# Substitutions in a minibinder against ribosomal protein bS20

The target is small ribosomal subunit protein bS20 from Wolbachia sp. subsp. Brugia malayi.

Target sequence: MVNHKNVKKMIKAIAKRTLINKMRKSKTRTAIRKLVDIIKSGNKENVTPAFRSAESNLHKCVSKGVIHKNTAARKISRLNAKVKALMTA

Starting binder sequence: SEAHLDFLLGKLEEGLKVFEKFDAYLDVFFGDPDDDGGMSKEEKEELYEEYEKIDKEFTSRMLEVLKLADQ

Predicted complex (target, then binder):
Amino acid sequence: MVNHKNVKKMIKAIAKRTLINKMRKSKTRTAIRKLVDIIKSGNKENVTPAFRSAESNLHKCVSKGVIHKNTAARKISRLNAKVKALMTA
Amino acid sequence: SEAHLDFLLGKLEEGLKVFEKFDAYLDVFFGDPDDDGGMSKEEKEELYEEYEKIDKEFTSRMLEVLKLADQ
């Protein structure tokens, strides 16, 4: 009896956590994609806010354990290099 | 009941398999098409073509699990 109720609770927790993690990654992917599009368009005015948004979303994913800190650091470094290349061109 | 619990576990497993495919796509590109993580052009194109369907299917399956678990 208690085992069925506990297992059902666990199923709900797993489903909710998985969906939240997917949404968190999806928000991050969107922020990075917007930044990349801004860089490709040469829009210097909006690139810094877009980079900060992408960076913030990546750090949130690390803090929630969704991605490893080294993964986020590599992504931030690569994106920052693209931003600097645009800003100095 | 035990039959209902088995049904919920099956639905959860189906959704997790969809999530794994979706998650692999996100980890490879993470929104930057220039950062493919070593994925071949053919592999990347296949994932791009399935992205929208994977996202909708994953979301639908997880929401179904939550709805059935509340019954």

All structures and outcomes here are computed predictions, not laboratory measurements.

## 1. F19Q

Binder F19, in helix 1, rests against target T18 and K22. If F19Q is tested, it should come out ahead of the starting design. Q19 keeps only the T18 contact, while binder F22 gains target K25 and binder Y48 gains target R29. Removing the ring may let these residues settle closer. F19Q is carried forward.

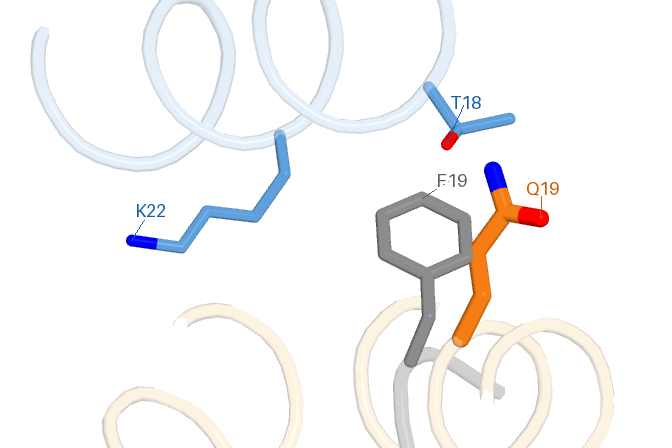
F19Q beside target T18 and K22, with the old side chain gray, the new one orange and target residues blue. In every panel, a dashed line is a polar contact in that particular model; the text goes by what most predictions agree on, which may be fewer bonds.

## 2. L5Y/L12E/D55R

In helix 1, L5 touches target H4 and K8, and L12 touches target I11, I14 and A15. In helix 3, D55 forms a salt bridge with target K22. The predicted verdict is a large loss. No reliable binding arrangement emerges. Glutamate on a nonpolar patch and arginine facing lysine are both plausible causes.

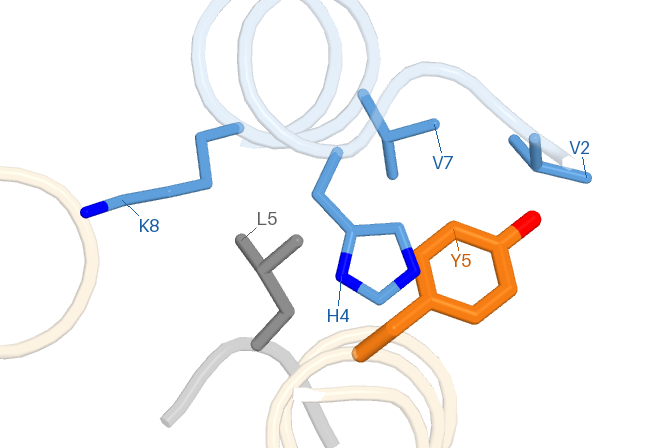
L5Y beside target V2, H4, V7 and K8.

## 3. L66D

L66, in helix 3, lies against target K12 and A15. L66D is predicted to underperform the best design so far. The binder's placement becomes uncertain. Aspartate could pair with lysine, but probably cannot replace leucine's nonpolar packing.

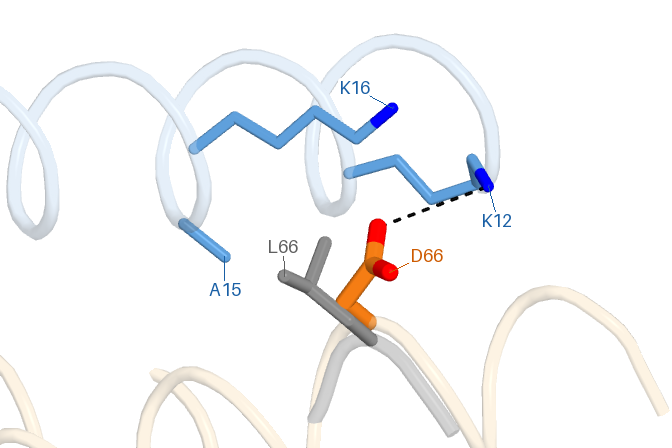
L66D beside target K12, A15 and K16.

## 4. L66F

Phenylalanine now replaces the same leucine against target K12 and A15. In this variant, the modelled interaction is weakened, again without a dependable structure. Since a small charged residue and a large nonpolar one both fall behind, the site probably selects for shape as well as hydrophobicity.

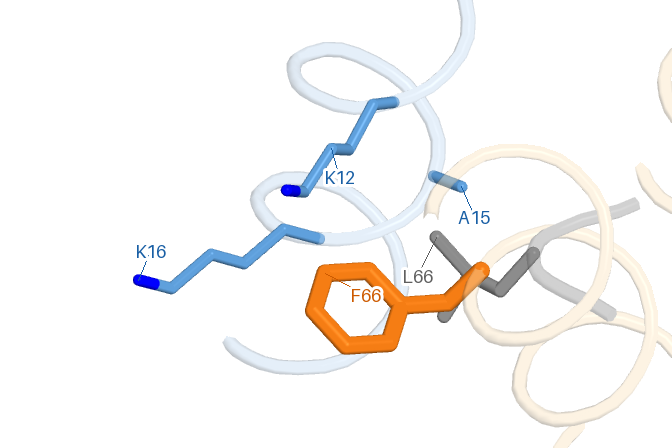
L66F beside target K12, A15 and K16.

## 5. S1V

S1, at the binder's amino terminus, grazes target H4. With S1V, predicted binding deteriorates. V1 remains just as peripheral. Binder E52 gains a salt bridge to target R29 and binder M62 reaches target T18, but binder Y51 loses its hydrogen bond to target S26. These distant shifts do not clearly explain the result.

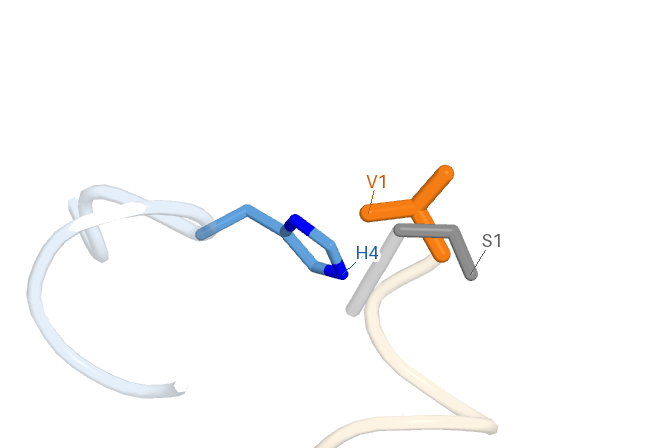
S1V beside target H4.

## 6. L5T/D35E/F58Y

Binder L5 touches target H4 and K8, D35 in helix 2 pairs with target R78, and F58 in helix 3 covers target T18 and K22. If tested, this variant should come out behind the best design so far.

T5 shifts to target V7, E35 adds a salt bridge to target R74, and Y58 adds a hydrogen bond to the backbone of target T18. Binder L26 and Y48 both lose target R29. Lost packing may outweigh the new polar contacts, though no single substitution can be blamed.

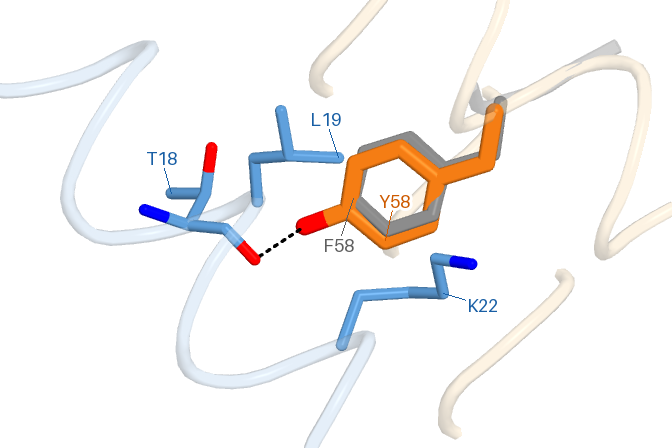
F58Y beside target T18, L19 and K22.

## 7. D32P/M62R/D70E

D32 in helix 2 pairs with target K82. In helix 3, M62 touches target A15 and L19, and D70 pairs with target K12. The computed verdict is a large loss. The binder cannot be placed reliably. Proline may distort helix 2, or arginine may be costly on a nonpolar patch of this positively charged target.

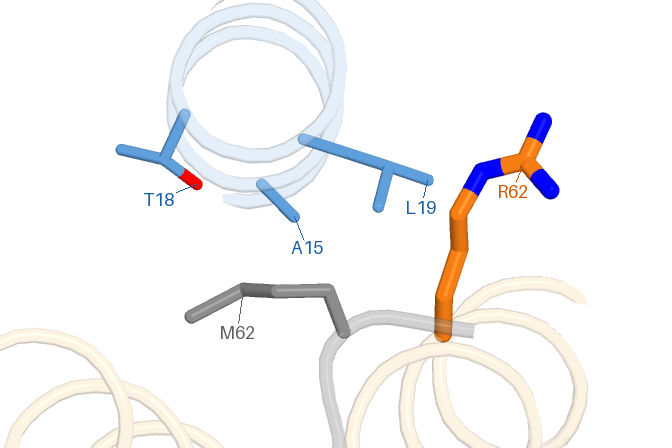
M62R near target A15, T18 and L19, with the variant laid onto the earlier design's pose.

## 8. L5E/F22L/Y51M

In helix 1, L5 touches target H4 and K8, and F22 touches target K22 and K25. Y51, in helix 3, hydrogen-bonds to target S26 and leans on target R29. This set is predicted to match the best design so far, and is not kept.

E5 meets target V7, L22 retains target K22, and M51 retains target R29. That arginine loses binder L26 but gains a salt bridge from binder D55, which may offset the lost contacts.

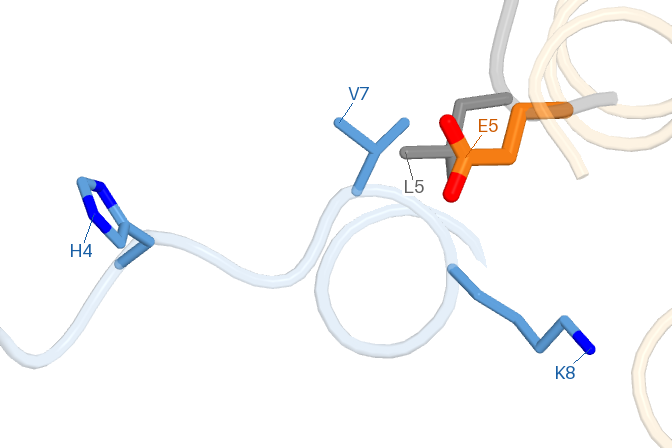
L5E beside target H4, V7 and K8.

## 9. E2L/T59R/A69L

E2, in helix 1, brushes target H4. In helix 3, T59 touches target L19 and hydrogen-bonds to target K22, while A69 touches target K12 and makes a backbone hydrogen bond to target K8. In this variant, the modelled interaction is greatly weakened. No trustworthy complex results. Charge repulsion at position 59 or crowding at 69 could be responsible.

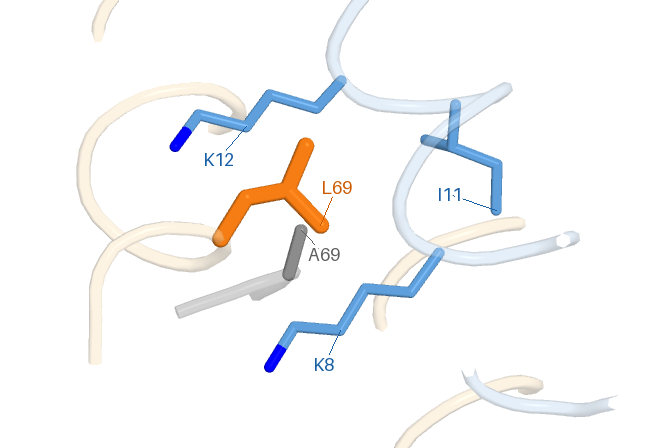
A69L beside target K8, I11 and K12.

## 10. D34E

D34, in helix 2, forms salt bridges with target K40 and K82. With D34E, predicted binding holds steady. E34 pairs only with K82, suggesting that the K40 bridge adds little. The substitution is not kept.

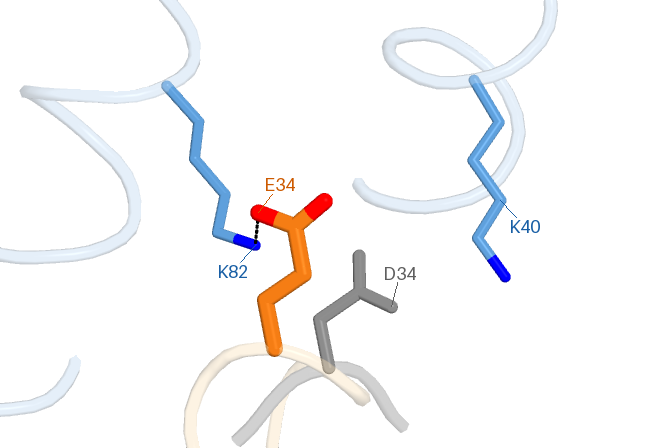
D34E beside target K40 and K82.

## 11. G31Y

G31, in the loop after helix 1, has no consistent target contact. If tested, G31Y should come out level with the best design so far. Y31 reaches target T71, but that contact may be too minor to matter. Glycine stays.

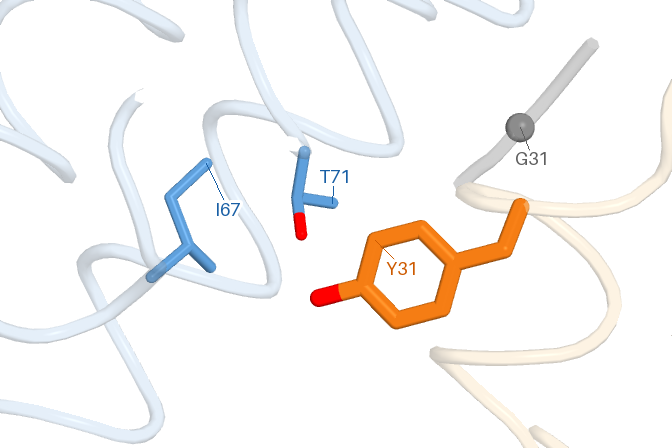
G31Y near target I67 and T71, with the old binder laid onto the new pose.

## 12. L9M

L9, in helix 1, sits against target I11. The predicted verdict on L9M is neutral. M9 keeps that contact, though binder L26 loses target R29. Either nonpolar side chain seems adequate, and leucine stays.

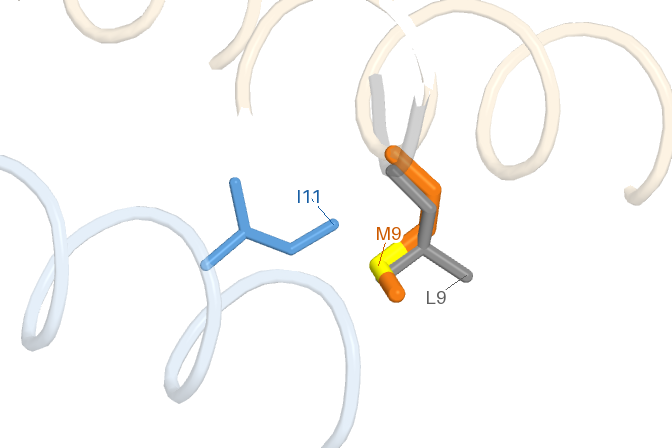
L9M beside target I11.

## 13. D27W/G31W/M62E

D27 in helix 1 and G31 in the loop lack steady target contacts, whereas binder M62 touches target A15 and L19. This set is expected to underperform the best design so far. Its binding geometry is unresolved. As in variant 7, a charge at position 62 is suspect, but the bulky tryptophans may contribute.

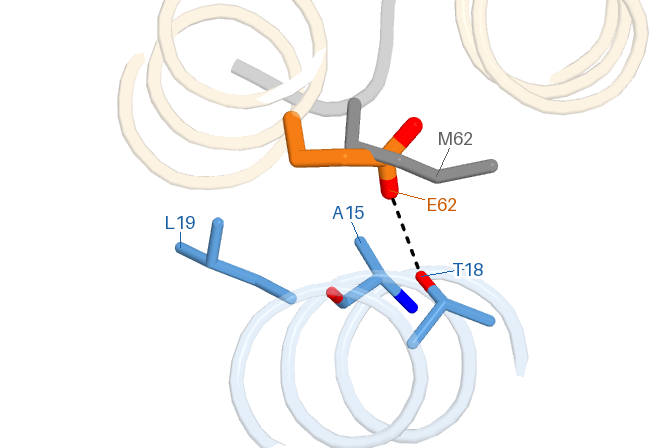
M62E beside target A15, T18 and L19.

## 14. A69Q

A69, near the end of helix 3, touches target K12 and hydrogen-bonds through its backbone to target K8. In the A69Q variant, the computed interaction is weakened. The new contacts cannot be assigned reliably. Together with variant 9, this suggests little room for a larger side chain.

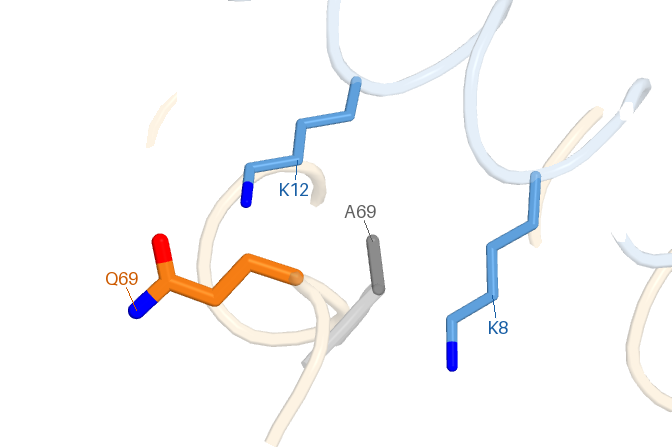
A69Q beside target K8 and K12.

## 15. L26S/D34Y/Y51M

L26, in helix 1, lies against target K25 and R29. Binder D34 pairs with target K40 and K82, and binder Y51 contacts target S26 and R29. With these substitutions, predicted binding improves greatly over the best design so far.

Binder S26 only grazes target K25, Y34 skims target R33 and K75, and M51 retains target R29. Elsewhere, binder F29 gains target R33, while binder D32 and D36 form salt bridges with target R74 and R78, respectively. The benefit may come from repositioning acidic helix 2, although no substitution is isolated. All three are carried forward.

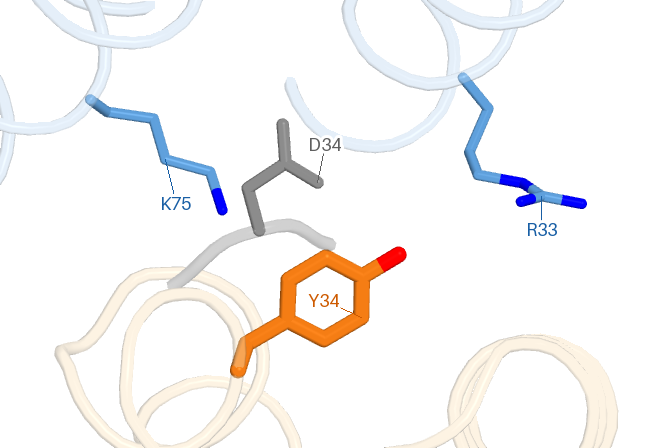
D34Y near target R33 and K75, with the old binder laid onto the new pose.

## 16. F58L

F58, in helix 3, covers target T18 and K22. If tested, F58L should come out ahead of the best design so far. Leucine keeps both contacts, and binder M62 gains target T18, although binder F29 loses target R33. A smaller side chain may let the helix sit closer, consistent with the loss in variant 6, which includes the larger tyrosine. F58L is carried forward.

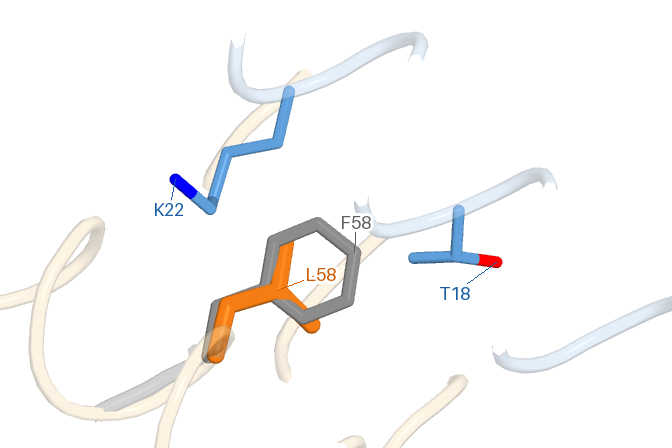
F58L beside target T18 and K22.

## 17. M62I

M62, in helix 3, now touches target A15, T18 and L19. The predicted verdict on M62I is neutral. I62 keeps those contacts, while binder D35 gains packing against target K75 and binder V65 loses target A15. Nonpolar character seems to matter more here than exact shape. Methionine stays.

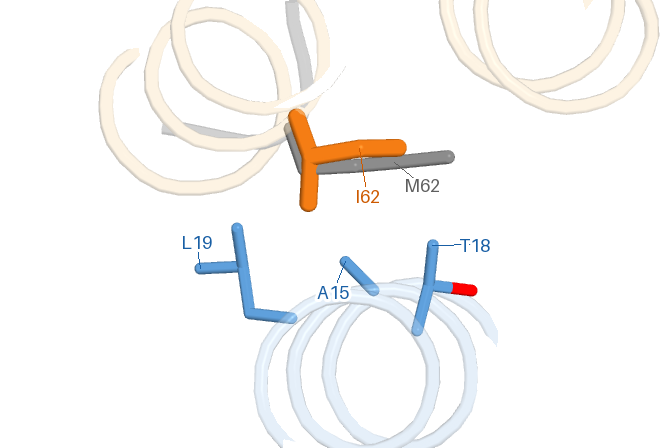
M62I beside target A15, T18 and L19.

## The best design and what the target favors

The best design carries F19Q/L26S/D34Y/Y51M/F58L. It is predicted to bind far better than the start, with a confidently modelled interface.

Final sequence: SEAHLDFLLGKLEEGLKVQEKFDAYSDVFFGDPYDDGGMSKEEKEELYEEMEKIDKELTSRMLEVLKLADQ

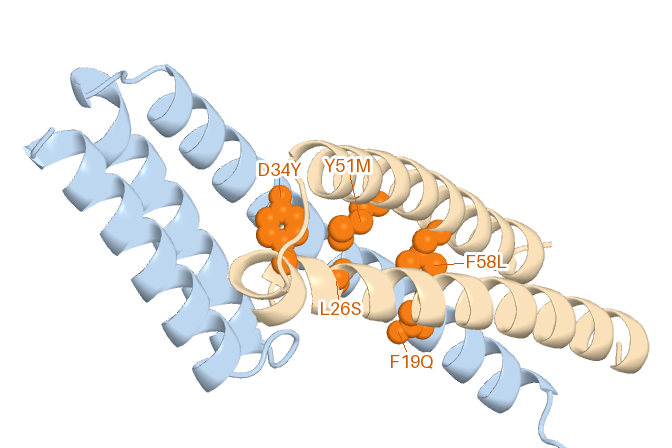
The final complex, with the target pale blue, the binder pale orange and side chains that differ from the start as orange spheres.

The predictions favor nonpolar side chains along the target helix running from I11 to K22. Binder L8, L9 and L12 surround target I11, while binder L58, M62 and L66 line target A15, T18 and L19. Leucine is preferred at binder positions 58 and 66, methionine or isoleucine at 62, alanine at 69, and glutamine over phenylalanine at 19. Binder F30, never varied, nestles against target I32, L58 and I67.

Around this packing, the models favor acidic partners for the target's lysines and arginines. Binder D32, D35 and D36 engage the target's R74, K75 and R78 cluster. Binder D23, E45, E52, D55 and D70 pair with target K25, R33, R29, K22 and K12, respectively.

The predictions argue against aspartate or phenylalanine at binder position 66, extra bulk at 69 and valine at 1. Less certainly, because the evidence comes from combined substitutions, they disfavor charges at 12 and 62 and arginine at 55 or 59.